Mutations in an antibody Fv modelled against a DUF306 protein

The starting design was an antibody Fv that sat across strands and loops of a DUF306 domain-containing protein from Bacteroidales. All structures and effects described here were computed, and remain plausible predictions untested by experiment.

Target: MKQILFFCLAVLGAVSCKSAKENLPLTGVNWVAESLNGKELKMKNSNQQVSITFEKAGKKVAGQAGCNRFFGTYATEEDKLTFSQMGATKMACPNMDIEVTFFKMLDETNRFVIKNDKLSLKNDGNVIAVFKAEKIEKKK

Starting design: VH: QITLKESGPTLVKPTQTLTLTCTVSGFSLTDYNVNWIRQPPGKALEWLGVITGDDYTDYNAAFMSRLTITKDNSKNQVVLTMNNMDPVDTATYYCARFEDSGDLYALDYWGQGTLVTVSS VL: DIQMTQSPSSLSASVGDRVTITCKASQDIFNVLAWYQQKPGKAPKLLIYDASSRETGVPDRFSGSGYGTDFTFTISSLQPEDIATYFCQQNFDEPWTFGQGTKLEIK

Predicted structure:
């Protein structure tokens, strides 16, 4: 094991990096929020879930912002991430101001990082939301 | 079996109050939103309003001054009350369930509808 | 209020034909659009939700597409039992609004 690590370092750092756990892709994953602005989300009611999915085609983003659905577009370059043209359904929803907090957070987002099955949205160096992959989306 | 059924048919005179009862089966009114929709003869369907599983109501602004939706969860009944009826309110009235459980977002089950005729 | 403009208002087609019905929203509703079938004297039946998702038990000859303001409903091969009125509905913003419907006849 240790000799293999030394050999992998000598050959290419990429081989050593390949023995590490793979990061999930941004797109095609249903990201379910664990925290917003450092506050843990309690997902006891399914209609209060916050989730986001990034589509590769058309750069569309969609998900659940509490009891209403949201939609928009995104742009990425390396670790940069911005959202635009955001909208949400306007169904009668008495439960929470979670939607307002979530949209403010999306507006402040300018970077992201993925480690394994977790997505962090960031404003520069500050993590402002953390999501976990619900599952690997089954294609058609 | 999921079913919704509107009371009636109903004949009312102008200025009278319409009361329609939607009786549901196969689901709990605490888990689903129930909507009222009507269709005047030869015209498009019109959404009237909704009552949610947790008893919130919202109404189409065009009708909200004379419209009330209530329910009794234990009786599986949703009640539409519409005051000051006019001949232009003649329509088929439907109740319909809204599914919003994440995977589906639509009116997935409708009652058969009931004709309400408003004439003197 | 969001206006839903549906066309055509009526349509006559032969068995086996491909049928296309369109629906336009007066503002962006993303994919928040449903299609319904209503046979004479019957309750409306949900066919398509989220613009393109087929409801359980709906035959695969029925499909939908679109995003934003322009939506299409297609019957890939018309069958005799498809005689009905079809209508779209946006449930993006209250009041929820409906297309005026397309009466489909077989000839």
């Amino acid at each position: 094991m240790k000799q293999i690590l030394f050999f992998c370092l000598a050959v290419l750092g990429a081989v050593s990096c390949k023995s590490a756990k793979e990061n999930l892709p941004l797109t095609g994953v249903n990201w379910v929020a664990e925290s917003l602005n450092g506050k843990e989300l309690k997902m006891k009611n399914s209609n209060q879930q916050v989730s986001i999915t990034f589509e590769k085609a058309g750069k569309k983003v969609a998900g659940q912002a509490g009891c209403n659905r949201f939609f928009g577009t995104y742009a990425t370059e390396e670790d940069k991430l911005t959202f635009s043209q955001m909208g949400a359904t306007k169904m009668a929803c008495p439960n929470m101001d979670i939607e307002v907090t979530f949209f403010k957070m999306l507006d402040e987002t300018n970077r992201f990082v993925i480690k394994n099955d977790k997505l962090s949205l960031k404003n520069d160096g500050n993590v402002i939301a953390v999501f976990k992959a619900e599952k690997i989306e089954k294609k058609k | 079996q999921i079913t919704l059924k509107e009371s009636g048919p109903t004949l009312v005179k102008p200025t009278q109050t319409l009361t329609l009862t939607c009786t549901v089966s196969g689901f709990s009114l605490t888990d689903y939103n129930v909507n009222w929709i009507r269709q005047p003869p030869g015209k498009a369907l019109e959404w009237l309003g909704v009552i949610t599983g947790d008893d919130y109501t919202d109404y189409n602004a065009a009708f909200m001054s004379r419209l009330t939706i209530t329910k009794d969860n234990s009786k599986n009944q949703v009640v539409l009350t519409m005051n000051n009826m006019d001949p232009v309110d003649t329509a088929t009235y439907y109740c319909a369930r809204f599914e919003d459980s994440g995977d589906l977002y639509a009116l997935d089950y409708w009652g058969q509808g009931t004709l309400v005729t408003v004439s003197s | 209020d969001i206006q839903m403009t549906q066309s055509p208002s009526s349509l006559s087609a032969s068995v086996g034909d491909r049928v296309t019905i369109t629906c336009k929203a007066s503002q962006d509703i993303f994919n928040v659009l449903a299609w319904y079938q209503q046979k004479p004297g019957k309750a409306p039946k949900l066919l398509i939700y989220d613009a393109s998702s087929r409801e359980t038990g709906v035959p695969d000859r029925f499909s939908g597409s679109g995003y934003g303001t322009d939506f299409t409903f297609t019957i890939s091969s018309l069958q005799p039992e498809d005689i009905a009125t079809y209508f779209c509905q946006q449930n993006f913003d209250e009041p929820w609004t409906f297309g005026q419907g397309t009466k489909l006849e077989i000839k």

Numbering runs sequentially along each chain, with binder residues marked VH or VL. On the target's strands, VL Phe30 and Val32 lay against Phe71, while VL Asp50 and VH Tyr105 met Arg69. Along the target loop from Gly87 to Pro94, VL Phe92 made a backbone hydrogen bond with Lys90, both chains surrounded Met91, and VH Tyr56 rested on Pro94. Each candidate was compared with its parent, the best design up to that point.

Leucine in place of VL Phe30 was predicted to be highly detrimental to binding. The phenylalanine had covered target Phe71 and Gly87, but the mutant could not be placed reliably on the target. The meeting of two aromatic rings probably helped anchor the Fv.

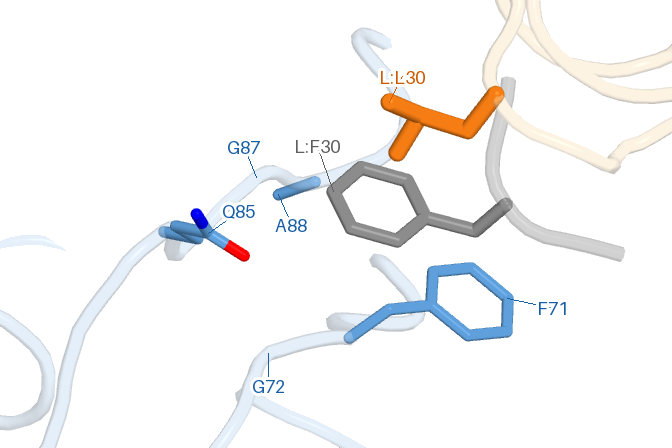
Leucine in place of VL Phe30, with the old side chain gray, the new one orange, and target residues, including Phe71 and Gly87, blue. Throughout, dashed lines are the polar contacts of just the one model drawn; some don't hold up in repeat predictions, and the text doesn't count them.

Checked in silico, leucine in place of VL Phe92 looked like a downgrade. It kept the backbone bond to target Lys90 and the contact with Thr89, but no longer reached Ala88. The broader ring apparently covered this loop better.

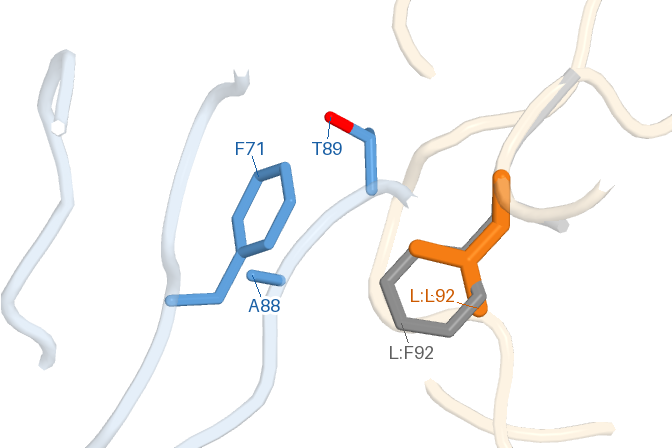
Leucine in place of VL Phe92, beside target Phe71, Ala88 and Thr89.

With valine in place of VH Tyr56 and phenylalanine in place of VH Leu104, predicted affinity was higher, and this candidate became the parent. Valine still met target Pro94, now joined by VH Asp54, so a compact nonpolar group seemed sufficient against the proline ring. VH Phe104 lay against target Lys140, whereas leucine had only grazed Arg69, and VH Tyr105 lost its hold on target Thr89. This comparison alone could not divide the credit.

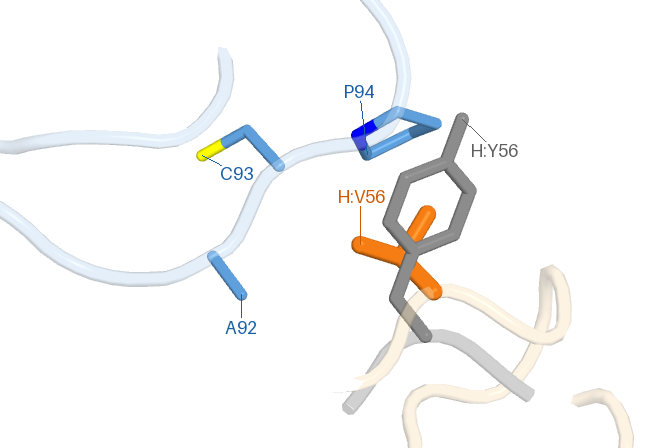
Valine in place of VH Tyr56, beside target Ala92, Cys93 and Pro94.

Alanine in place of VH Val56, with threonine in place of VL Asn31, made the Fv bind worse in the model. Alanine lost touch with target Pro94, while VL residue 31 merely brushed target Phe71 in either form. VH Tyr105 regained target Thr89, but VL Phe92 lost a contact it had in the parent with target Phe71. A methyl group was plausibly too short to reach the proline, though the threonine may also have contributed.

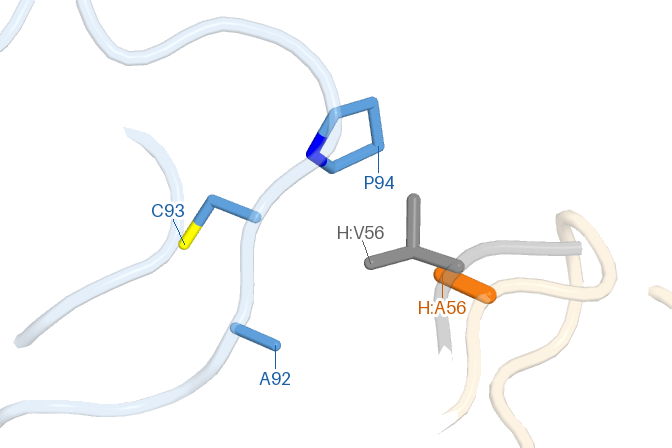
Alanine in place of VH Val56, beside target Ala92, Cys93 and Pro94.

Applied together, leucine in place of VH Thr52 and methionine in place of VL Glu94 were predicted to harm binding. Leucine touched target Ala92 as threonine had. Methionine stayed against target Met91 but lacked the carboxylate suited to hydrogen bonding with the Ala92 backbone. Losing that bond may have outweighed new ones from VH Tyr105 to the backbone of target Cys67 and Arg69.

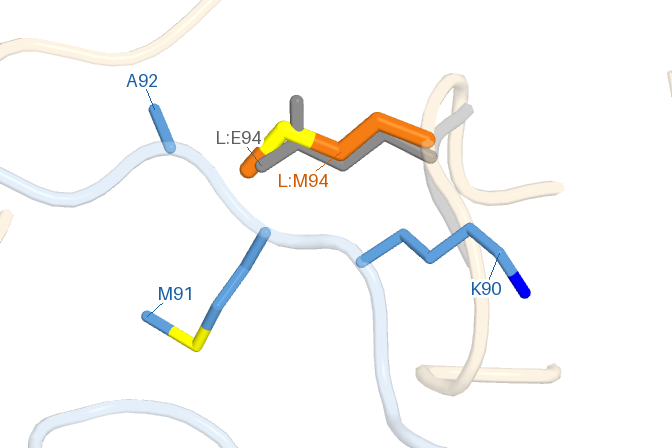
Methionine in place of VL Glu94, beside target Lys90, Met91 and Ala92.

Asparagine in place of VH Asp54 looked neutral in silico, and the parent was kept. These similarly shaped side chains both leaned on target Pro94, suggesting that the charge mattered little there.

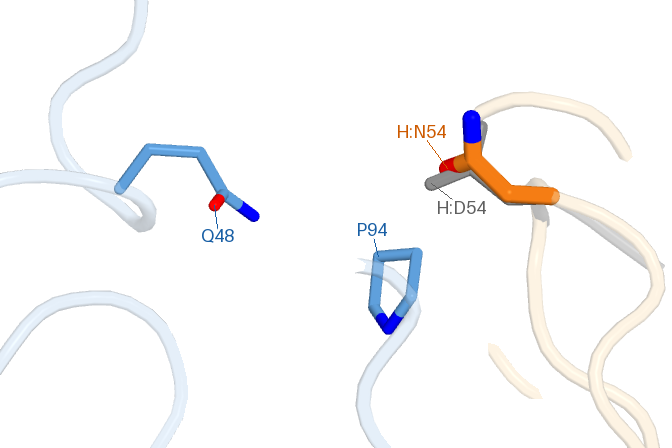
Asparagine in place of VH Asp54, beside target Gln48 and Pro94.

With asparagine in place of VH Asp100 and glutamate in place of VL Asp93, computed affinity rose, and both were carried forward. In the parent, VH Asp100 had hydrogen bonded to target Asn47; asparagine instead bonded to the backbone of target Cys67 and touched Met91. VL Glu93 stayed against target Lys90 and added a salt bridge, presumably because its extra methylene brought the charges together. Either mutation, or both, could have supplied the gain.

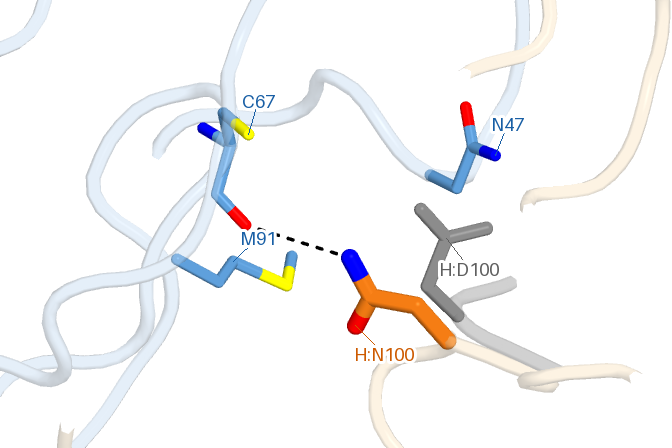
Asparagine in place of VH Asp100, beside target Asn47, Cys67 and Met91.

Phenylalanine in place of VH Asp103, with isoleucine in place of VL Phe30, made modelled binding far worse. The aspartate had skimmed target Arg69 and Lys138, whereas the new ring reached Asn30, Thr53 and Ile136. Isoleucine kept target Phe71 but lost Gly87. The Fv also shifted, separating VH Thr52 from target Ala92, VH Asn100 from Met91, and VL Tyr67 from Lys60. The new contacts apparently did not repay this disruption.

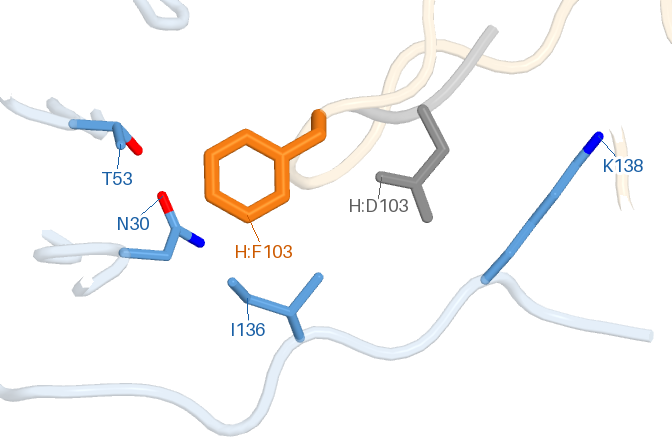
Phenylalanine in place of VH Asp103, beside target Asn30, Thr53, Ile136 and Lys138.

Glutamine in place of VH Thr52 and isoleucine in place of VH Phe98 were together predicted to be detrimental. Glutamine exchanged packing against target Ala92 for a hydrogen bond to its backbone, while VL Glu94 lost its own bond there. Isoleucine failed to keep the ring's contact with target Met91, and VH Asn100 also left that residue. Poorer enclosure of the nonpolar methionine was a likely cost.

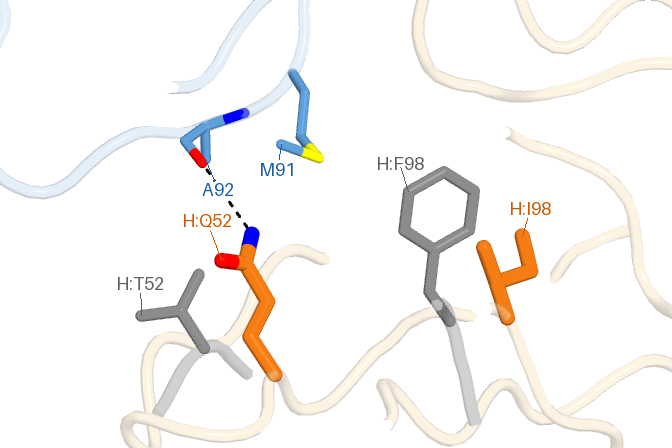
Glutamine in place of VH Thr52 and isoleucine in place of VH Phe98, beside target Met91 and Ala92.

Tested computationally, phenylalanine in place of VH Asp54 with leucine in place of VL Phe30 looked like a severe downgrade. VH Phe54 retained target Pro94 and added Gln48. Leucine touched target Phe71 without reaching Gly87, and VL Val32, Tyr67 and Phe92 lost contacts with target Phe71, Lys60 and Ala88, respectively. Having been so damaging alone, the leucine was the likelier cause.

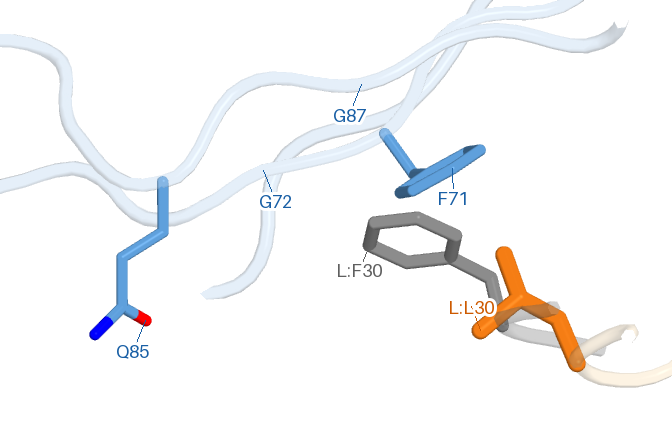
Leucine in place of VL Phe30, beside target Phe71, Gly72, Gln85 and Gly87.

With leucine in place of VH Phe104, predicted affinity was higher, and this return to the starting residue became the parent. The ring had by then only grazed target Arg69, and leucine made no lasting contact, so the local contacts did not explain the gain. A new hydrogen bond from VH Asn100 to target Asn47 may have helped. The result also suggested that VH Val56 had been the useful half of the earlier pair.

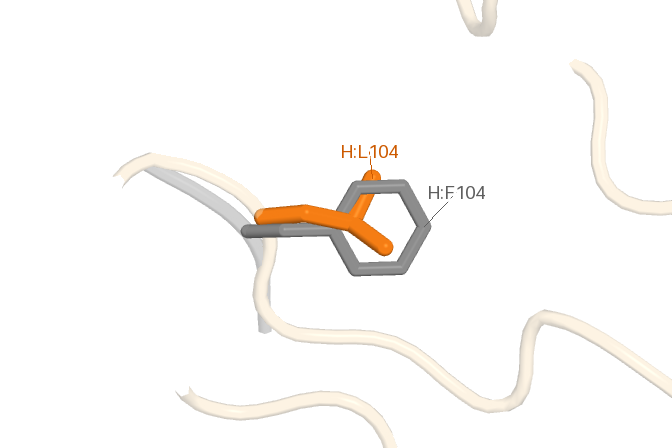
Leucine in place of VH Phe104, with no target residue near enough to be drawn.

Serine in place of VH Asp58, with aspartate in place of VL Asn31, weakened predicted binding. Before and after, these positions only brushed target Ala92 and Phe71, respectively. Elsewhere, VH Tyr105 traded a hydrogen bond with target Gln64 for one with Thr89, and the VH Gly102 backbone bonded to target Arg69. These contacts gave no clear reason for the decline.

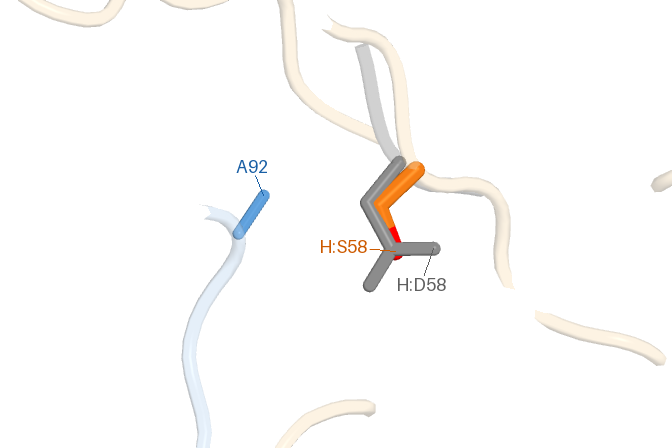
Serine in place of VH Asp58, beside target Ala92.

Glutamine in place of VH Tyr105 and methionine in place of VL Phe30 were predicted to be very harmful to binding. Glutamine stayed against target Arg69 and hydrogen bonded to it, but gave up the tyrosine's bond to Gln64. Methionine reached target Phe71 but not Gly87, and VL Tyr67 again lost target Lys60. The recurring pattern pointed to the missing VL ring, although the VH mutation could have shared the blame.

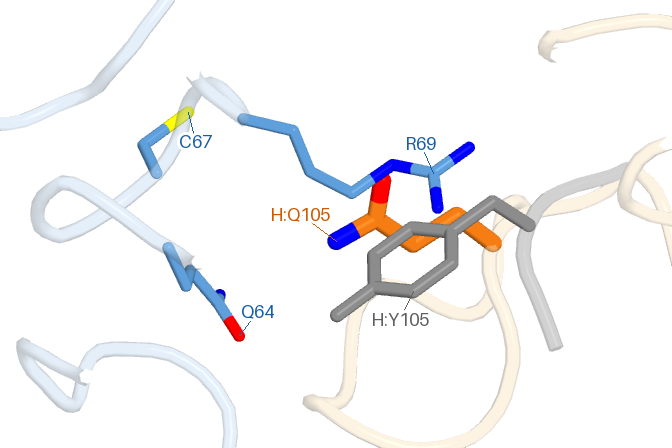
Glutamine in place of VH Tyr105, beside target Gln64, Cys67 and Arg69.

In silico, aspartate in place of VH Tyr105 with asparagine in place of VL Asp50 looked like a step down. The salt bridge to target Arg69 passed to VH Asp105, leaving VL Asn50 with a hydrogen bond to the arginine. Target Gln64 bonded to the VH Gly102 backbone instead of the tyrosine. Moving the charge seemingly did not replace the original pairing of an acid and a ring around the arginine.

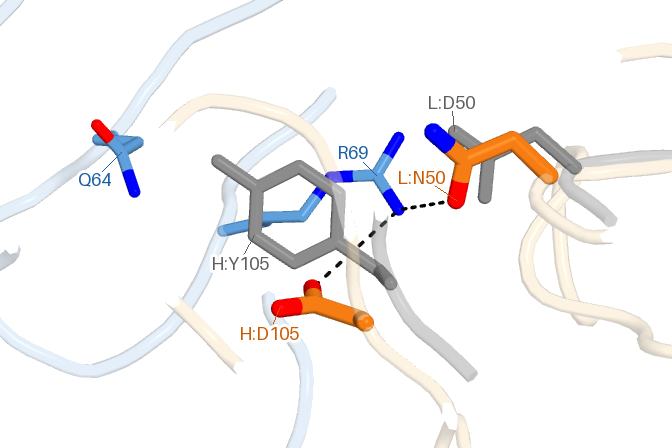
Aspartate in place of VH Tyr105 and asparagine in place of VL Asp50, beside target Gln64 and Arg69.

The best design differed from the start by VH Val56, VH Asn100 and VL Glu93. It was predicted to bind far better, and its interface was modelled with confidence.

Final design: VH: QITLKESGPTLVKPTQTLTLTCTVSGFSLTDYNVNWIRQPPGKALEWLGVITGDDVTDYNAAFMSRLTITKDNSKNQVVLTMNNMDPVDTATYYCARFENSGDLYALDYWGQGTLVTVSS VL: DIQMTQSPSSLSASVGDRVTITCKASQDIFNVLAWYQQKPGKAPKLLIYDASSRETGVPDRFSGSGYGTDFTFTISSLQPEDIATYFCQQNFEEPWTFGQGTKLEIK

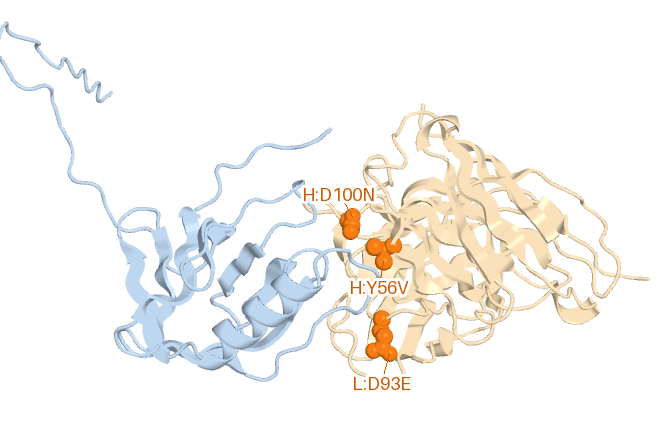
The final complex, with the target pale blue, the binder pale orange, and side chains that differ from the start as orange spheres.

Against this target, the predictions favored above all a phenylalanine at VL 30, spanning target Phe71 and Gly87; every candidate with leucine, isoleucine or methionine there fared far worse. They also favored aromatic rings at VL 92 along target Ala88 and Thr89, at VH 98 against Met91, and at VH 105 against Arg69. The preferred polar partners were VL Asp50 for target Arg69, VL Glu93 for Lys90, VL Glu94 for the Ala92 backbone, and VH Asn100 for Asn47. Target Pro94 was best served by a compact valine at VH 56.

The predictions argued against trading those rings for aliphatic or polar side chains, trimming VH 56 to alanine, or putting phenylalanine at the peripheral VH 104. Single mutations supported the preferences at VL 30, VL 92 and VH 104, while the others rested on paired mutations and were less certain.